Swapping side chains on a nanobody against methylmalonyl-CoA mutase

The target is methylmalonyl-CoA mutase from Streptomycetaceae, possibly a single domain of it.

Target sequence: MSLTVVTCNAQYRGLLACGATSLSVVFDLPTRMGRDSDAPMASGHVGRTGVAVDSVDDMRVLFSGIPLDRISTSMAAGASAAVLVLLYQLVAEEQGVAADRLRGQAARRSRIFPPGPSARLDAELRAYCRSEIPEWFTGPQPAAAPARHGHGSTDPAVEARQAERIAKLRAWRCQERVAEALLRMRRAAAGSDNVVYPMKDALSAGATVGEVCDVLRDTWGTHPPAAADHAGGADPAGATAWRPPDPRSRRGQPFR

Starting nanobody, numbered sequentially along the chain: QVQLQESGGGLVQAGGSLRLSCAASGRTSDIYGVGWYRQAPGKERELVATIFIFGDANYADSVRGRFTIARDNAKNTVYLQMNSLNPEDTAVYYCNAKALLYSGPGTESYWGQGTQVTVSS

The predicted pose of the binder on its target:
Amino acid sequence: MSLTVVTCNAQYRGLLACGATSLSVVFDLPTRMGRDSDAPMASGHVGRTGVAVDSVDDMRVLFSGIPLDRISTSMAAGASAAVLVLLYQLVAEEQGVAADRLRGQAARRSRIFPPGPSARLDAELRAYCRSEIPEWFTGPQPAAAPARHGHGSTDPAVEARQAERIAKLRAWRCQERVAEALLRMRRAAAGSDNVVYPMKDALSAGATVGEVCDVLRDTWGTHPPAAADHAGGADPAGATAWRPPDPRSRRGQPFR
Amino acid sequence: QVQLQESGGGLVQAGGSLRLSCAASGRTSDIYGVGWYRQAPGKERELVATIFIFGDANYADSVRGRFTIARDNAKNTVYLQMNSLNPEDTAVYYCNAKALLYSGPGTESYWGQGTQVTVSS
């Protein structure tokens, strides 16, 4: 049993038909780390520990037929929380849902960027939500994520299908609009403007999760990948996604 | 303000190659795309190739497989490698840069003065 946006959508619609008023989404490792499903480092991980979402097209399928003003959605997003919240908002806008009716939350703590830029992104996301989706982060926190089904093994067909979806997106989108929006993100990231606003524009234009995160990696750097990170990065059951600093790594200090 | 300087044009025999350069100066960090256009005598200017920051190169059908566009970000220069040239490639080649405005949400284009490419049969 493989987790895809189609299979997860069917499961969510079933839960809602049985009376659920909240949903929990668990994203796969590449999505949580802000990498596209066709990236070399994503190989063997697509759809394994959660659902792959690479773009607004995927988020649209995931919530197809689900009125976003009538549920609260918890996202186990990890490092890519801002991107996933924005994708969710874009789908809600396509449904005509008023911004003040969106309720949910996302898991915190980015492991993509160094501590300073990660704290900045968290603060800018909160400021963005306060202004643009004001009921996000204000509702009660759901108790627990639902059990993860169909886990443990990679399905090559799922990975190939997801790569095909990305290729179609890139062929269909306006490359100029995407490039313009991504450069506006770089400008904001290099300066002091809130990056979440141009990030939404890029995602709306058809930028992928990986492309958006790559702009920020190029500007802010990457949280250092010590050898222990690669060995410990395969501990999805640990649930924190965050590892304590290794004395051999460059930073033993807590994140500010 | 972006300024563009094309170079590398000239006279070449059919089947030959040329490499055009488009060097950008000024506010080059605002550029999100560069394209090469060409205009033959009596014809409208046509797009030849484009390359966008963060994106793939794109080519007109008439040059696909023969021309290659590439960026050297360290030099703020975009190159057009033109192989297997034929007389129909004879034109003035113009570099175009698309950039964000310094302030505000708009964009603008900048053009070079052009460089002549002549392919003799």
């Amino acid at each position: 049993m493989s987790l895809t946006v189609v299979t997860c959508n069917a499961q969510y619609r079933g839960l809602l038909a049985c009376g659920a008023t909240s949903l929990s989404v668990v994203f796969d490792l590449p999505t949580r780390m802000g990498r596209d499903s066709d990236a070399p480092m994503a190989s063997g991980h697509v759809g394994r520990t959660g659902v792959a979402v690479d773009s607004v097209d995927d988020m649209r399928v995931l919530f197809s037929g689900i009125p976003l003003d009538r549920i609260s959605t918890s996202m186990a997003a990890g490092a890519s929380a801002a991107v996933l919240v924005l994708l969710y908002q874009l789908v809600a806008e396509e449904q005509g849902v008023a911004a003040d009716r969106l309720r949910g939350q996302a898991a915190r703590r980015s492991r993509i960027f160094p501590p300073g830029p990660s704290a900045r992104l968290d603060a800018e996301l909160r400021a963005y939500c306060r202004s643009e989706i004001p009921e996000w982060f204000t509702g009660p926190q759901p108790a627990a994520a639902p059990a993860r089904h169909g886990h443990g093994s990679t399905d090559p067909a799922v990975e190939a299908r997801q790569a095909e979806r990305i290729a179609k997106l890139r062929a269909w989108r306006c490359q100029e609009r995407v490039a313009e929006a991504l450069l506006r993100m770089r400008r904001a990231a290099a300066g002091s403007d809130n990056v979440v606003y141009p990030m939404k524009d890029a995602l709306s234009a058809g930028a992928t999760v990986g492309e958006v995160c790559d702009v920020l990696r190029d500007t802010w750097g990457t949280h250092p990948p010590a050898a222990a990170d690669h060995a410990g990065g395969a501990d999805p059951a640990g649930a924190t996604a965050w590892r304590p600093p290794d004395p051999r790594s460059r930073r033993g200090q807590p994140f500010r | 303000q972006v300024q563009l300087q094309e170079s590398g044009g000239g006279l070449v025999q059919a089947g030959g190659s040329l490499r055009l350069s488009c060097a950008a100066s000024g506010r080059t960090s605002d550029i999100y795309g560069v394209g090469w256009y060409r205009q033959a005598p009596g014809k409208e200017r046509e797009l030849v190739a484009t390359i966008f920051i963060f994106g793939d190169a794109n080519y007109a059908d008439s040059v696909r497989g023969r021309f290659t566009i590439a960026r050297d970000n360290a030099k703020n220069t975009v190159y057009l490698q033109m192989n297997s040239l034929n007389p129909e490639d004879t034109a003035v080649y113009y570099c175009n840069a698309k950039a964000l405005l310094y302030s505000g949400p708009g964009t603008e284009s900048y053009w070079g003065q052009g460089t002549q490419v002549t392919v003799s049969s």

All structures and outcomes here are computed predictions, not measurements, and real binding may differ.

1. Is there any binding benefit from Y32I? In the parent (the best design so far), this CDR1 tyrosine hydrogen-bonds to target E176 and lies against E176, A179, E180 and L183. None is predicted; the swap is a liability. Isoleucine keeps the other contacts but loses E176. Despite a new salt bridge from binder K98 to target E176 and rearranged CDR3 backbone bonds, the broad ring seems to be missed.

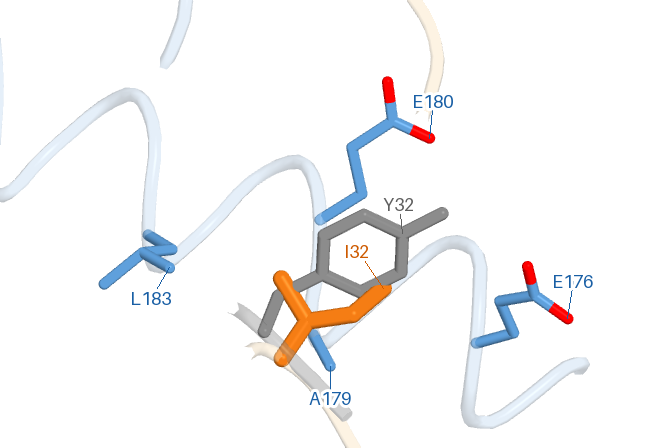
Y32I beside target E176, A179, E180 and L183, with the old side chain gray, the new one orange and target residues blue. The close-ups each come from a single predicted structure, whose polar contacts are dashed; only those that persist from model to model count as bonds in the text.

2. Y32H puts a different ring in place of that tyrosine, against target E176, A179, E180 and L183: keep or toss? Toss; predicted binding worsens sharply. The model cannot place this variant reliably. Histidine may be too small and polar to cover the target's alanine and leucine.

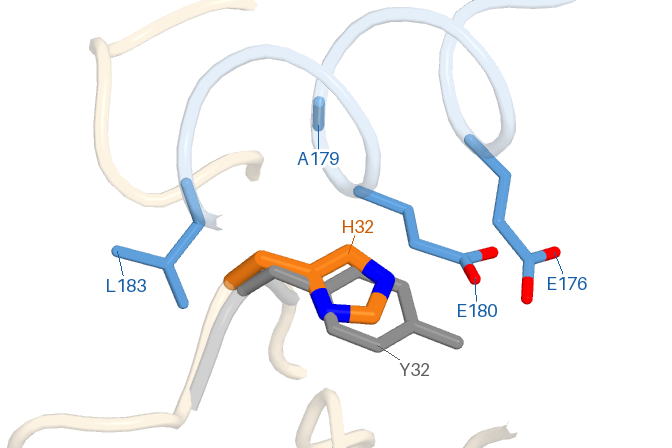
Y32H laid onto the parent's pose, with target E176, A179, E180 and L183.

3. Binder F52, in CDR2, rests on target Q175, E176 and A179. How should F52L rank against the parent in binding? Far below it, by prediction. No dependable pose emerges, which suggests that a hydrophobic side chain is not enough here without the flat face of phenylalanine.

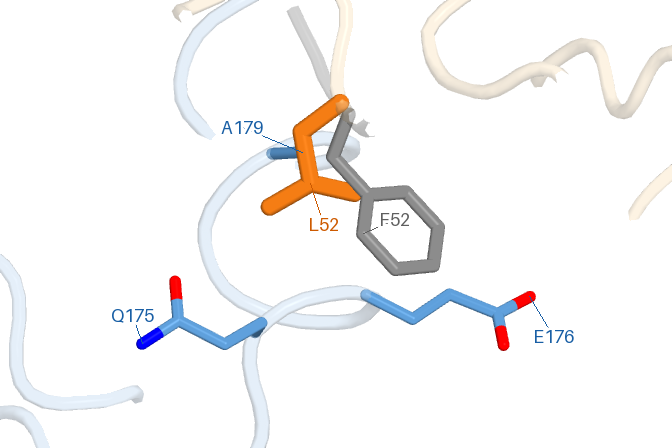
F52L laid onto the parent's pose, with target Q175, E176 and A179.

4. Binder D30, in CDR1, forms a salt bridge with target R187. Would D30E bind better or worse than the parent? Much worse, the model predicts, and its position on the target becomes uncertain. The charge is unchanged, so the extra methylene may put the carboxylate in an awkward place.

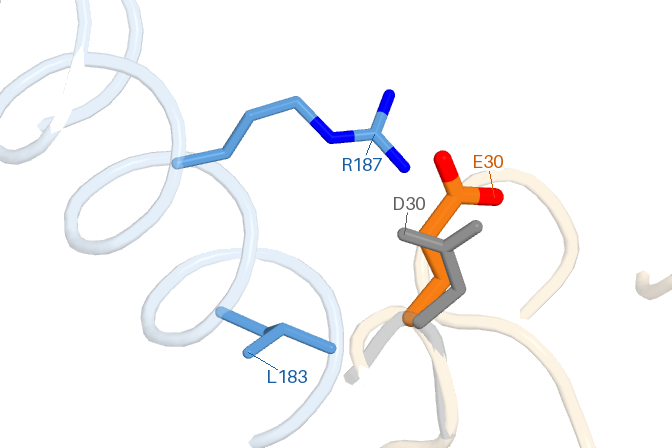
D30E overlaid on the parent's pose, near target L183 and R187.

5. Does binding benefit from F52R, which replaces the ring lying on target Q175, E176 and A179? No, it is a large predicted liability. Arginine could in principle pair with E176, but no convincing complex forms. As with leucine, losing the ring is a plausible cause.

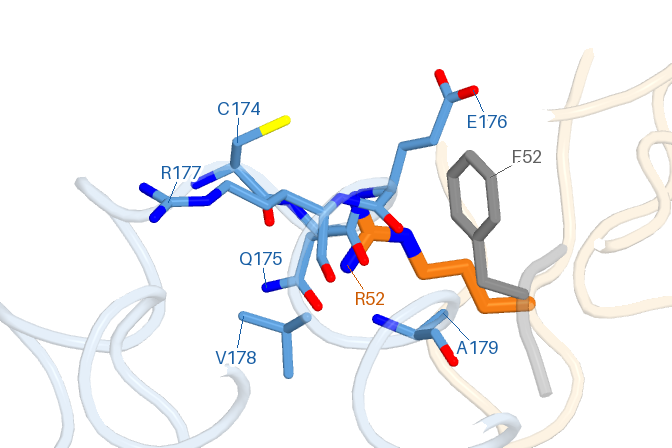
F52R overlaid on the parent's pose, along target C174 to A179.

6. Y32F removes the hydroxyl through which the CDR1 tyrosine bonds to target E176: keep or toss? Keep; predicted binding improves, and this becomes the parent. Phenylalanine still covers target E176, A179, E180 and L183, so the hydrogen bond looks dispensable. Taken with isoleucine and histidine, this suggests the position needs a large, mostly nonpolar ring.

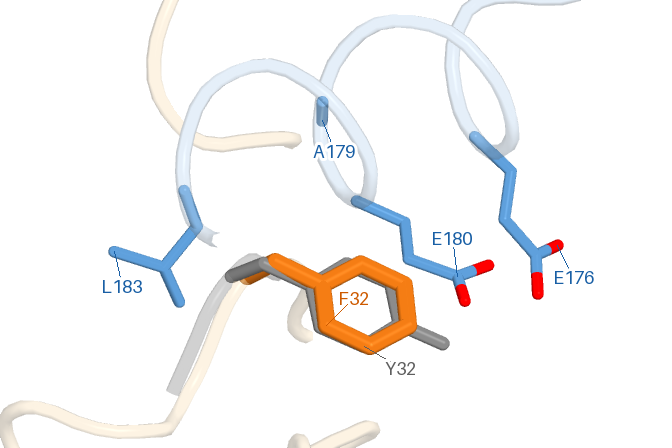
Y32F against target E176, A179, E180 and L183.

7. Binder D56, in CDR2, only grazes target Q175. Where should D56R rank against the parent? Above it in predicted binding, so it is carried forward. Arginine merely brushes target R170 and Q175, and these contacts do not explain the gain.

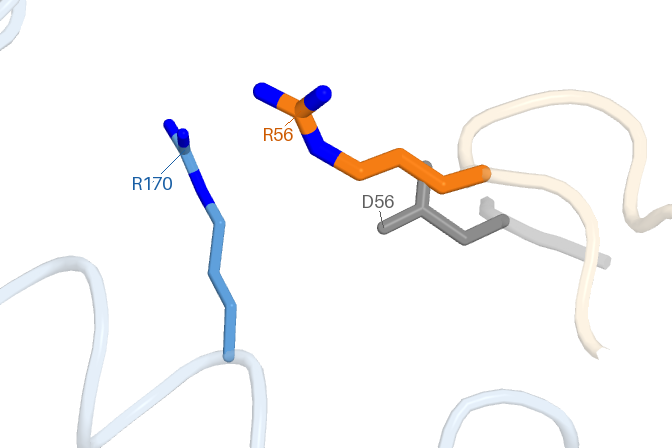
D56R near target R170.

8. In CDR2, F52 sits on target Q175, E176 and A179, while I53 lightly contacts target A179, L183 and R186. Would F52P with I53T bind better or worse than the parent? Far worse, by prediction, with no trustworthy pose. Proline removes the ring and constrains the backbone, while threonine adds polarity. The result fits the earlier losses at position 52, but neither swap can be blamed alone.

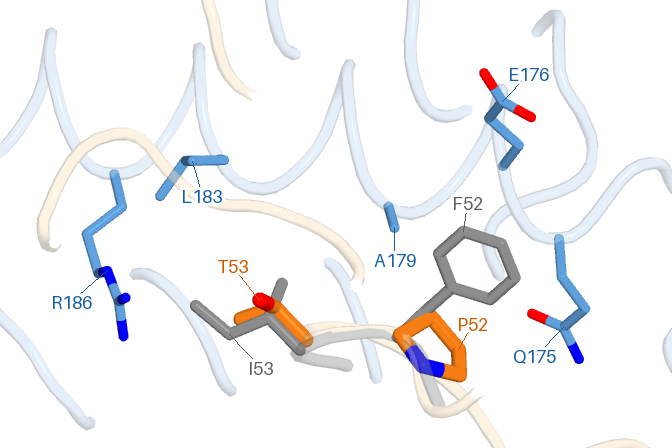
F52P and I53T laid onto the parent's pose, with target Q175, E176, A179, L183 and R186.

9. Binder F54, in CDR2, nestles against target L182, L183, R186 and V215, and Y102, in CDR3, skims target R187. Is there any benefit from F54Y with Y102V? None; the pair is expected to harm binding badly. The nanobody adopts a different pose, with Y54 on target P114 and P224 and V102 making no lasting contact. A hydroxyl may be unwelcome in the original, largely hydrophobic patch, though the two swaps' effects cannot be separated.

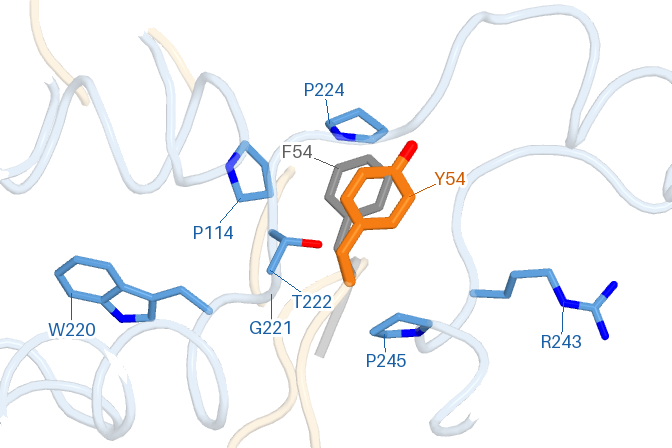
F54Y with the parent laid onto the new pose, near target residues including P114 and P224.

10. P105S alters a CDR3 residue whose backbone hydrogen-bonds to target R184: keep or toss? Either; predicted binding is about the same, and the parent stays. Serine hardly reaches R184, and binder G104 also loses a backbone bond to it. These particular bonds appear to contribute little.

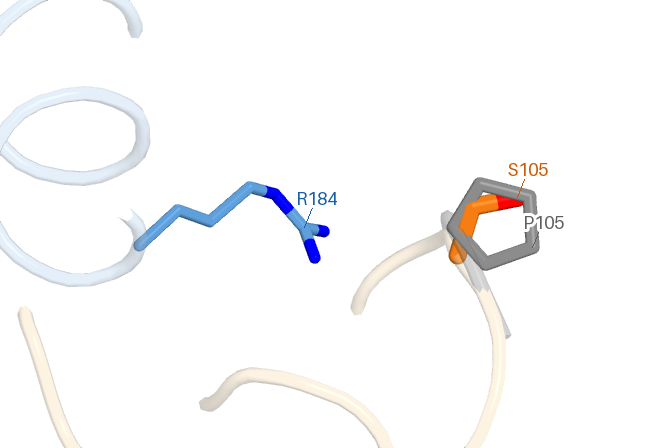
P105S beside target R184.

11. Binder D30 pairs with target R187, and binder F54 covers target L182, L183, R186 and V215. How should D30Y with F54I rank against the parent? Far below it in predicted binding. Y30 lies against R187 and hydrogen-bonds to it, while I54 shifts to target V178, A179, L182 and E211. Binder I53 gains contact with target L183, but binder L100 and L101 lose their hold on R187. A weaker grip on that arginine may be the cost, although neither swap is tested alone.

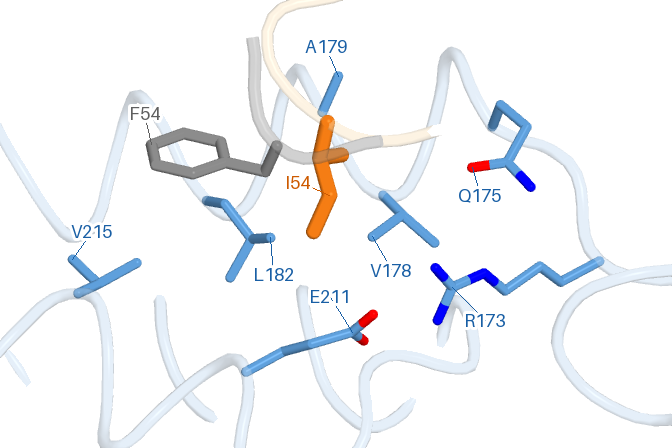
F54I among target residues including V178, A179, L182 and E211.

12. The backbone of binder G106, in CDR3, hydrogen-bonds to target R184. Would G106N bind better or worse than the parent? Worse, the model expects. Asparagine keeps only a faint contact with R184, and a new backbone bond from binder Y102 to target R187 does not compensate. Glycine may allow a loop shape that a side chain disturbs.

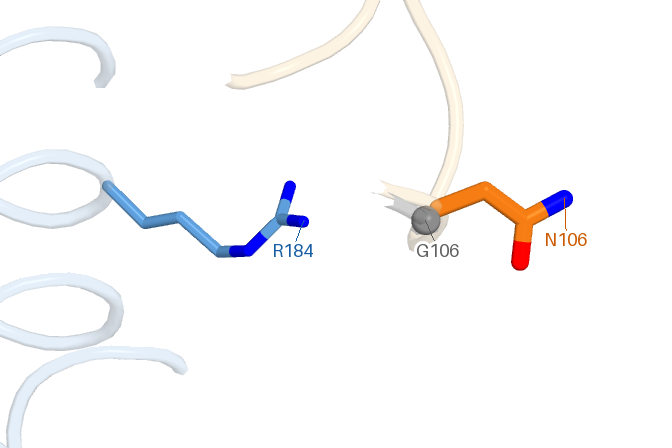
G106N beside target R184.

13. Binder R56 makes only glancing contact with target R170 and Q175. Does R56L bring any binding benefit? No benefit and no harm are predicted, so arginine stays. Leucine has no consistent target contact yet does about as well, suggesting that the gain in step 7 comes more from removing aspartate than from adding arginine.

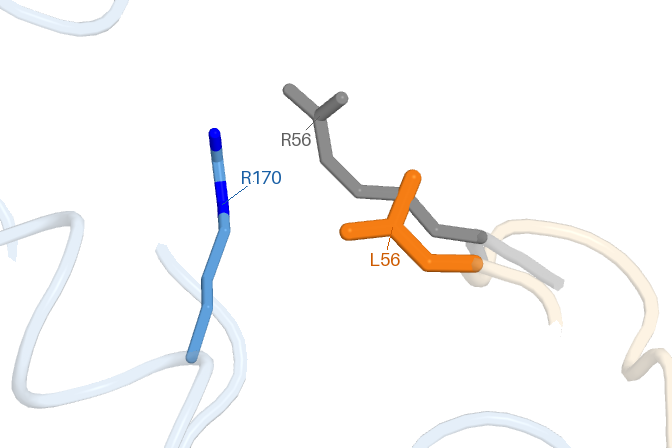
R56L near target R170.

14. In CDR2, F54 lies on target L182, L183, R186 and V215, and N58 just reaches target Q175. F54L with N58D: keep or toss? Keep; modelled binding improves. L54 now meets target E211, D214 and V215, while binder I53 settles against target L182, L183 and R186. D58 still only grazes Q175. The smaller leucine may let its neighbour take over the hydrophobic patch, but the credit belongs to the pair.

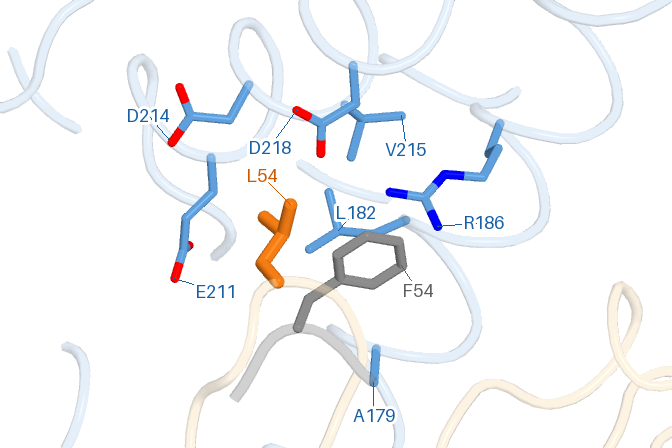
F54L among target A179, L182, R186, E211, D214, V215 and D218.

The best design comes from step 14 and carries Y32F, F54L, D56R and N58D. It is predicted to bind far better than the starting nanobody, with a confidently modelled interface.

Final sequence: QVQLQESGGGLVQAGGSLRLSCAASGRTSDIFGVGWYRQAPGKERELVATIFILGRADYADSVRGRFTIARDNAKNTVYLQMNSLNPEDTAVYYCNAKALLYSGPGTESYWGQGTQVTVSS

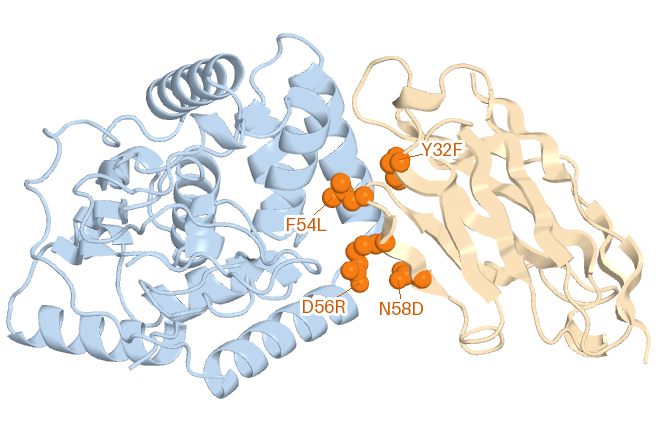
The whole final complex, with the target pale blue, the binder pale orange and side chains that differ from the start as orange spheres.

The predictions favor a binder that covers the target's helical surface from Q175 to R187 with hydrophobic side chains. Phenylalanine is the best of those tried at binder positions 32 and 52, both touching target A179. Binder I53 covers target L182, L183 and R186, while leucine at 54, tested only alongside D58, reaches target E211, D214 and V215.

The target's arginines provide the polar anchors. The model favors a short aspartate at binder position 30 for target R187, which also meets the side chain of binder L100 and the backbone of L101. It prefers glycine at 106, whose backbone bonds to target R184. Position 105 tolerates serine, and position 56 accepts arginine or leucine.

The predictions argue against losing the six-membered ring at binder position 32 or 52, lengthening D30, putting asparagine at 106 or leaving aspartate at 56. Tyrosine and isoleucine at 54 are also suspect, though each is seen only with another swap.